The target is an anti-sigma factor antagonist from Actinoplanes: MDQTALIDVELDRGHLPAALVVRISGELDFGTTPKVLSVIEGEPPAGSSMIVDLSEVGFCDSSALGVLILVQQATETVGGRTFLAGAQRQVSSALRVTSLDQLFVMCADVDAALHEIRTA

The starting binder is a nanobody, numbered sequentially along its chain: QVQLVESGGGLVQPGGSLRLSCAASGFTSGNVTMAWFRQAPGKEREGVSWLGSYNGAPTYVDSVKDRFTISRHNANNTVYLQMNMLKPEDTAIYYCAAFVIDFSGGLITFSMYWGQGTQVTVSS

Backbone model:
Amino acid sequence: MDQTALIDVELDRGHLPAALVVRISGELDFGTTPKVLSVIEGEPPAGSSMIVDLSEVGFCDSSALGVLILVQQATETVGGRTFLAGAQRQVSSALRVTSLDQLFVMCADVDAALHEIRTA
Amino acid sequence: QVQLVESGGGLVQPGGSLRLSCAASGFTSGNVTMAWFRQAPGKEREGVSWLGSYNGAPTYVDSVKDRFTISRHNANNTVYLQMNMLKPEDTAIYYCAAFVIDFSGGLITFSMYWGQGTQVTVSS
Repeated sequence: MDQTALIDVELDRGHLPAALVVRISGELDFGTTPKVLSVIEGEPPAGSSMIVDLSEVGFCDSSALGVLILVQQATETVGGRTFLAGAQRQVSSALRVTSLDQLFVMCADVDAALHEIRTA
Repeated sequence: QVQLVESGGGLVQPGGSLRLSCAASGFTSGNVTMAWFRQAPGKEREGVSWLGSYNGAPTYVDSVKDRFTISRHNANNTVYLQMNMLKPEDTAIYYCAAFVIDFSGGLITFSMYWGQGTQVTVSS
């Protein structure tokens, strides 16, 4: 395990086929976004939504916004929706100022996103 | 040198239609999402519609769903916004925008580019 890593990315497959949960912790920026993309390459499976848990992300830059758009595109290609869960103030403000929040379903937490998927 | 040039704005009666065009040039590479934004007098600029470089469905803000259609001419990155059943609240300056994701050098960069805008006025 790389103890000097600035970001951790975990995949939680426990909610498939409805959703893949991607848990990100640390700073999401141009130095860390390549690791995120490598972990999520080929995801999500056909027909699944993606829930990106941002609750442990305190900072994102423009590279981070690019990654979130790429996730949305990959998920839409397979017929799913992209949920952003637990976005903190800096992250949610960056999305709102750019109107990129309109591309995602903004949720308070992962459980709220799962509830939205089950009741749709 | 990315350039976005809007055209097709004008004055139209309520219930009428307009088609906006956005000619995009100067992209060297990357994943490009084209979008339309609008800014009504005294209001913040808001997103209207988005279309990515993939064969995914377009995204629309609720207030324009079923009335506006975004489309792309693949050969030249020209994007259109067909606006039907226009209402006075659609009156705004409409901006073409491009969200460009570039993967050069093993890094991800994200840039936003804007056109100069085209006026749409819906007047009874």

Every structure and binding outcome here is computed, and none has been measured.

## Candidate 1

For N31->R in CDR1, the model expects binding to fall. The binder's N31 rests against target L70 and hydrogen-bonds to Q73, whereas arginine only grazes L70. The longer side chain probably fits this spot less well, despite a new backbone hydrogen bond from binder R45 to target Q102. The starting design remains the incumbent, the best so far.

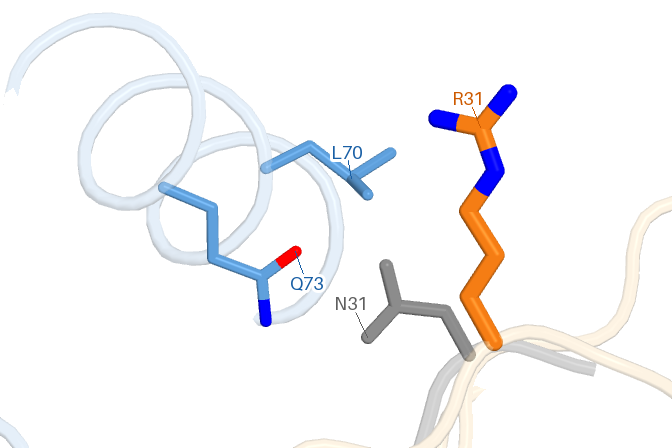
N31->R beside target L70 and Q73, with the old side chain gray, the new one orange and target residues blue. The close-ups each come from a single predicted structure, whose polar contacts are dashed; only those that persist from model to model count as bonds in the text.

## Candidate 2

Carrying P58->H in CDR2 and I101->M in CDR3, the binder is predicted to underperform the incumbent by far. Binder P58 only brushes target E76, but I101 sits against helical G66, I69 and L70. Flexible methionine may suit that surface poorly, though no reliable pose emerges to separate the swaps. Both are dropped.

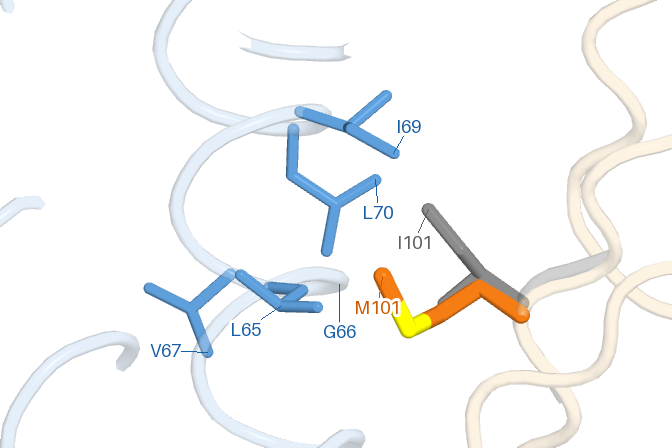
I101->M laid onto the earlier pose, near target L65, G66, V67, I69 and L70.

## Candidate 3

The variant with N31->R, F99->Y, I101->V and L107->Y is modelled as a stronger binder. In CDR3, Y99 keeps phenylalanine's contact with target L100, adds I69 and T98, and hydrogen-bonds to the T98 backbone, a use for its added hydroxyl. The smaller V101 still covers target G66, I69 and L70. Y107 lies against target F30 and P34, where leucine hardly reached F30.

Binder R31 contacts target L70 without bonding to Q73. It hurt alone, so the CDR3 swaps plausibly supply the gain. All four enter the new incumbent.

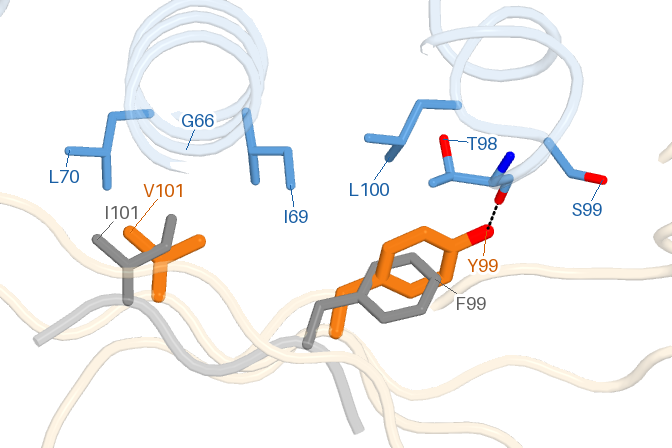
F99->Y and I101->V with target G66, I69, L70, T98, S99 and L100.

## Candidate 4

Our calculations indicate that S53->F in CDR2 with D102->Q in CDR3 favors complex formation. Serine had no stable contact, while F53 lies across target I69, L70 and Q73 and bonds to Q73 through its backbone. Binder position 102 makes no lasting contact either way. Covering nonpolar surface with the ring is the likelier explanation, although neither swap is isolated. Both are kept, even as binder T33 loses its bond to target Q73.

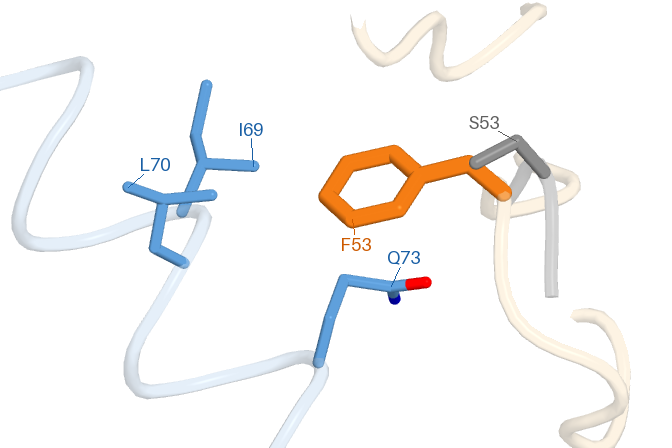
S53->F beside target I69, L70 and Q73.

## Candidate 5

For F53->N, Y54->F, T59->F and F103->R, the model expects binding to fall steeply. Binder positions 53 and 54 lose their hold on the target, including both backbone bonds to Q73. F59 only skims target L103, which threonine sat against. R103 keeps target L70 and gains a salt bridge to E41, apparently too little to offset the CDR2 losses. The incumbent stays.

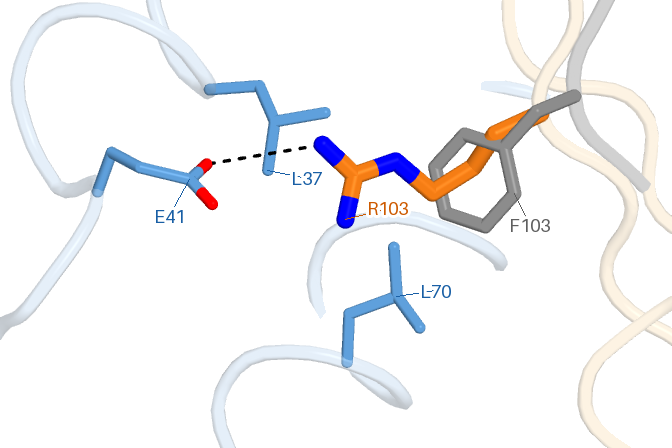
F103->R with target L37, E41 and L70.

## Candidate 6

With Y107->L and F110->G in CDR3, the binder is predicted to fall far short of the incumbent. No trustworthy pose results. Binder F110 had nestled among target S62, L65, G66, I69 and L100, and glycine has no side chain to fill that space. Leucine also removes the ring that met target F30 and P34. Neither swap is retained.

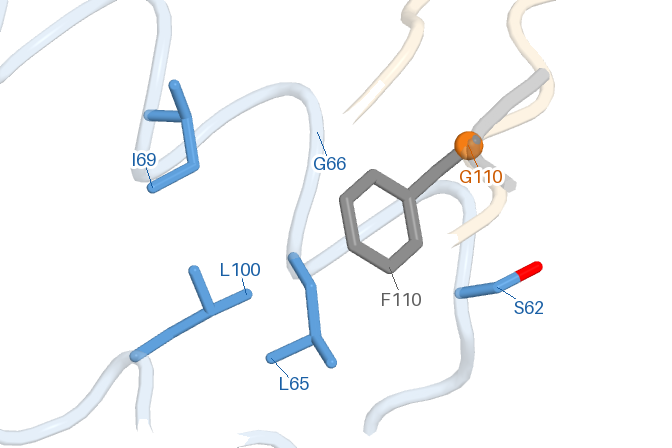
F110->G with target S62, L65, G66, I69 and L100.

## Candidate 7

The I108->S, F110->Q variant is modelled as a much weaker binder. Binder I108 had touched target L37 and G66, with a backbone bond to S63. Both swaps put polar groups on largely nonpolar surface, where shedding water is costly. That explanation is an inference, since the variant cannot be placed with confidence. The incumbent stands.

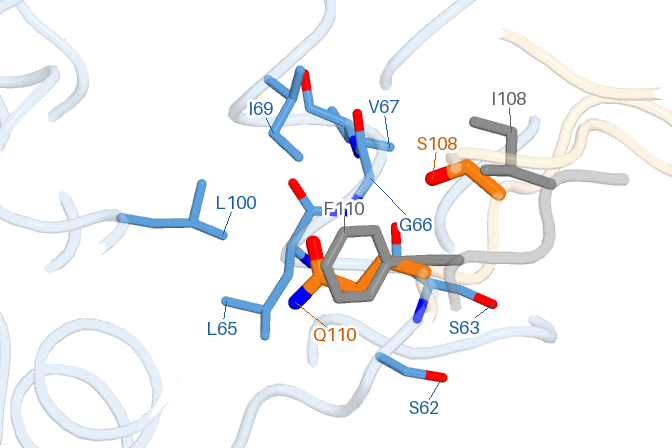
F110->Q and I108->S laid onto the earlier pose, near target S62, S63, L65, G66, V67, I69 and L100.

## Candidate 8

Our calculations indicate that T33->I in CDR1 favors complex formation. In the incumbent, threonine scarcely reaches target I69 and no longer bonds to Q73. Isoleucine settles against both, suggesting that a longer nonpolar branch is now more useful than a hydroxyl. Nearby, binder A57 gains target E76 while Y54 loses its packing against Q73. This lone swap earns the credit and joins the incumbent.

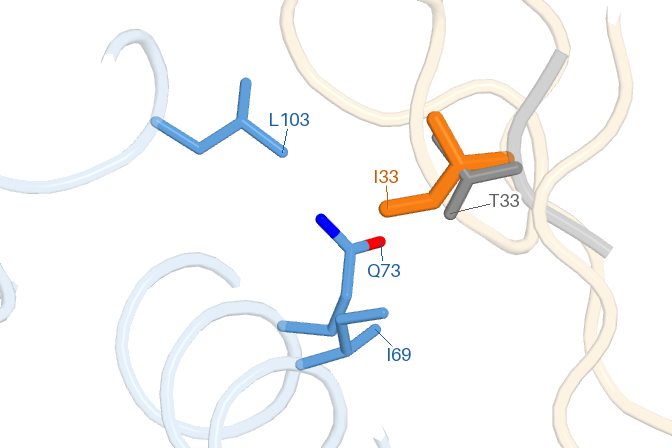
T33->I with target I69, Q73 and L103.

## Candidate 9

For G52->D and T59->A in CDR2, the model expects binding to drop sharply. D52 hydrogen-bonds to target Q73, which glycine only brushed, while A59 gives up threonine's contact with L103. The pose shifts, and binder F53 loses target I69, L70 and its bond to Q73. The new hydrogen bond seems a poor trade for that packing, and both swaps are discarded.

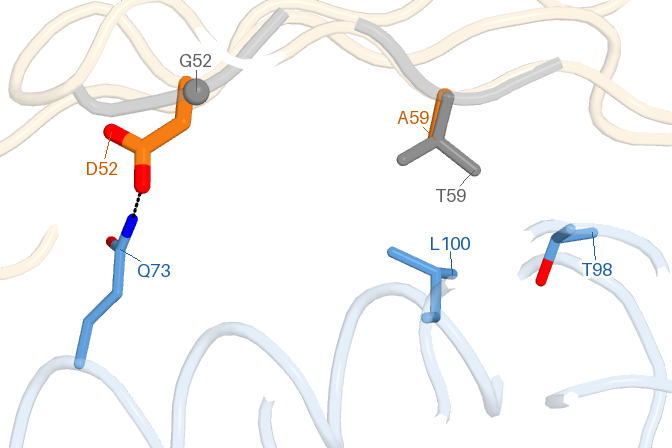
T59->A and G52->D near target Q73, T98 and L100, with the old binder laid onto the new pose.

## Candidate 10

A binder carrying G56->Q, A57->R, V101->G and G106->A is predicted to trail the incumbent by a wide margin. Q56 and R57 only graze target E76, against which A57 had rested, and A106 merely skims P34 and L37. G101 abandons target G66, I69 and L70, while binder Y99 and F110 also lose contacts. Removing valine may loosen the surrounding CDR3 interface. Nothing carries forward.

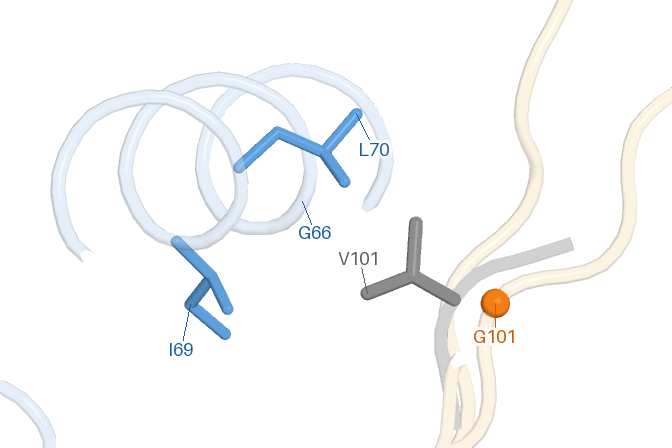
V101->G beside target G66, I69 and L70.

## Candidate 11

The variant with I33->V, F53->L, Y99->F and F103->V is modelled as a far weaker binder. V33 and F99 both lose target I69, and F99 lacks the bond to T98. L53 finds no stable contact, and V103 trades target L70 for L37. These swaps look conservative, but each trims a side chain, and reach appears to matter alongside hydrophobicity. The incumbent is unchanged.

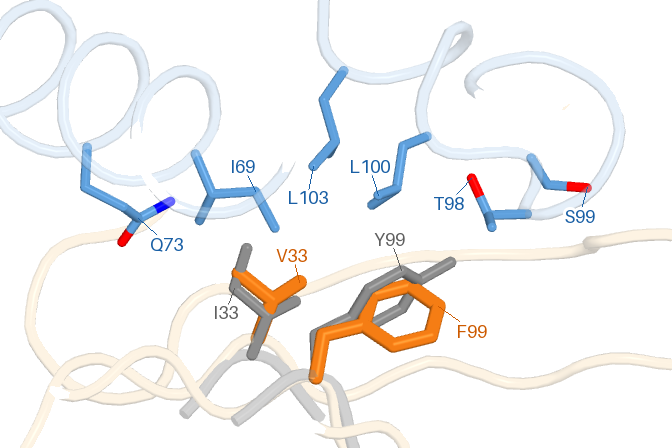
Y99->F and I33->V with target I69, Q73, T98, S99, L100 and L103.

## Candidate 12

Our calculations indicate that A57->N in CDR2 is roughly neutral toward complex formation. Asparagine leans on target E76 just as alanine does, with no new hydrogen bond, so its amide seems to add little. The incumbent keeps A57.

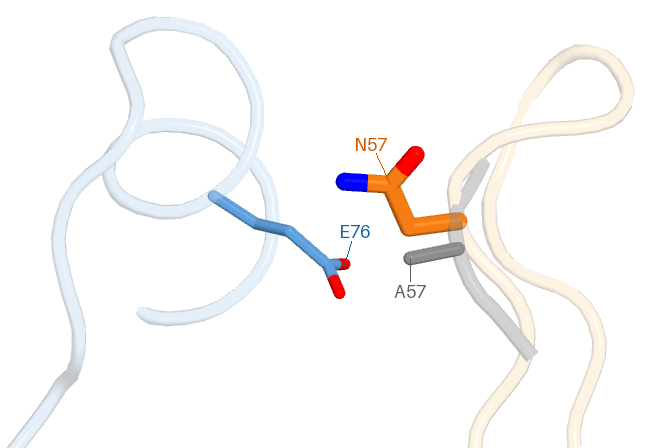
A57->N beside target E76.

## Candidate 13

For F53->V and Y99->S, the model expects binding to fall a long way. V53 loses the ring's contacts with target I69, L70 and Q73. S99 on the binder only brushes target I69 and L100 and makes no bond to T98. A hydroxyl presumably helps here only on a side chain long enough to deliver it. Both swaps are rejected.

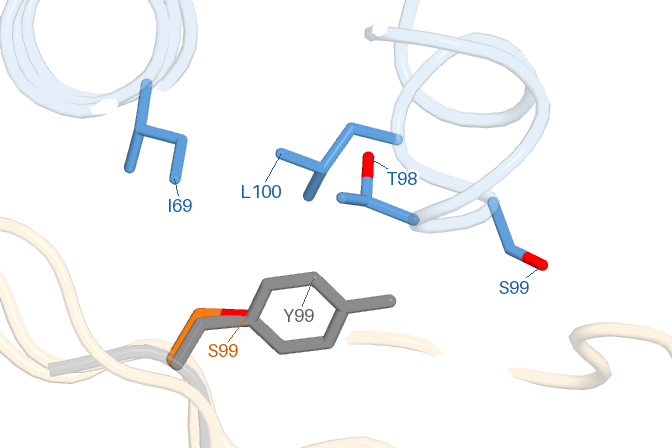
Y99->S with target I69, T98, S99 and L100.

## Candidate 14

With Y99->W and Y107->F, the binder is predicted to underperform the incumbent. Tryptophan preserves the bond to the target's T98 backbone and the L100 contact, but exchanges I69 for S99 and L103. F107 keeps target F30 and loses P34. Other contacts come and go, so the cause is uncertain, though the lost I69 and P34 packing may contribute. Both tyrosines stay.

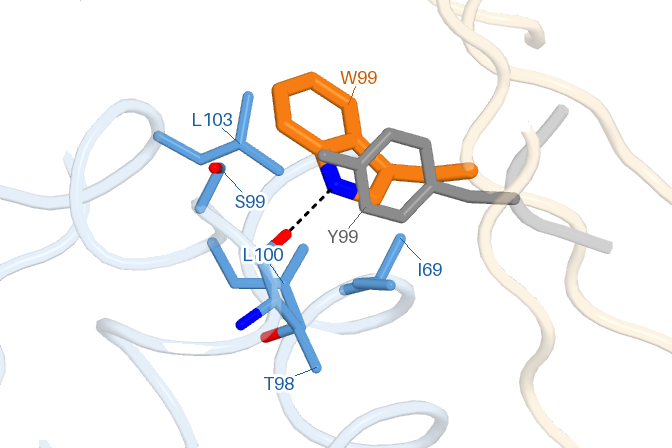
Y99->W with target I69, T98, S99, L100 and L103.

## Candidate 15

The T59->S, Y99->I, Y107->F, F110->S variant is modelled as a much weaker binder. It has no dependable pose, leaving only the old contacts to reason from. Binder Y99 and F110 both met target I69 and L100, so removing both rings probably empties much of that patch. The other swaps alter residues that touched target L103, F30 and P34. None is kept.

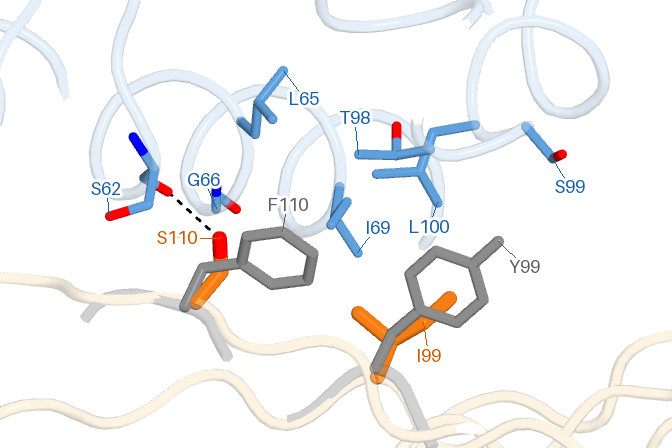
F110->S and Y99->I with target S62, L65, G66, I69, T98, S99 and L100.

## Candidate 16

Our calculations indicate that W50->R in CDR2 with Y99->G strongly disfavors complex formation. Tryptophan had rested on target Q102 and L103. Arginine contacts target S99, L100 and L103 and bonds to the T98 and S99 backbone. However, G99 loses all of tyrosine's contacts, and binder F53 slips off target I69 and L70. Added hydrogen bonds again seem unable to replace aromatic packing, and the incumbent remains.

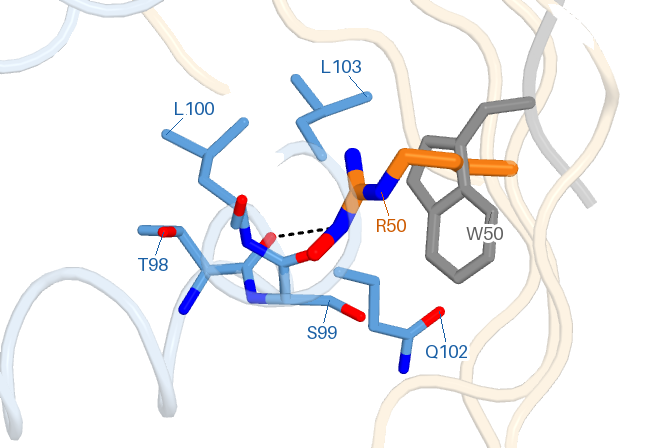
W50->R with target T98, S99, L100, Q102 and L103.

## What this target wants

The best design is candidate 8, predicted to bind far better than the start, with a confidently modelled interface. It carries N31->R, T33->I, S53->F, F99->Y, I101->V, D102->Q and L107->Y: QVQLVESGGGLVQPGGSLRLSCAASGFTSGRVIMAWFRQAPGKEREGVSWLGFYNGAPTYVDSVKDRFTISRHNANNTVYLQMNMLKPEDTAIYYCAAYVVQFSGGYITFSMYWGQGTQVTVSS

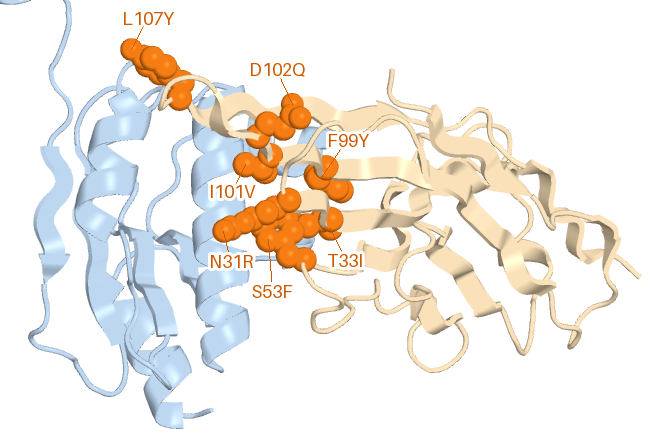
The whole final complex, with the target pale blue, the binder pale orange and side chains that differ from the start as orange spheres.

The predictions favor close nonpolar coverage of the target helix bearing G66, I69 and L70. The binder supplies it with isoleucine at 33, a small branched residue at 101 and phenylalanines at 53, 103 and 110. Tyrosine suits binder position 99, joining target I69 and L100 while bonding to the T98 backbone. Around these, binder Y107 covers target F30 and P34, I108 meets L37 and bonds to S63, and W50 and T59 cover L103. Binder position 57 tolerates alanine or asparagine.

The predictions disfavor shrinking the central side chains, making them polar, or giving up their packing for a new hydrogen bond or salt bridge. Most of that evidence comes from combined swaps, so it supports the overall pattern more firmly than any single residue.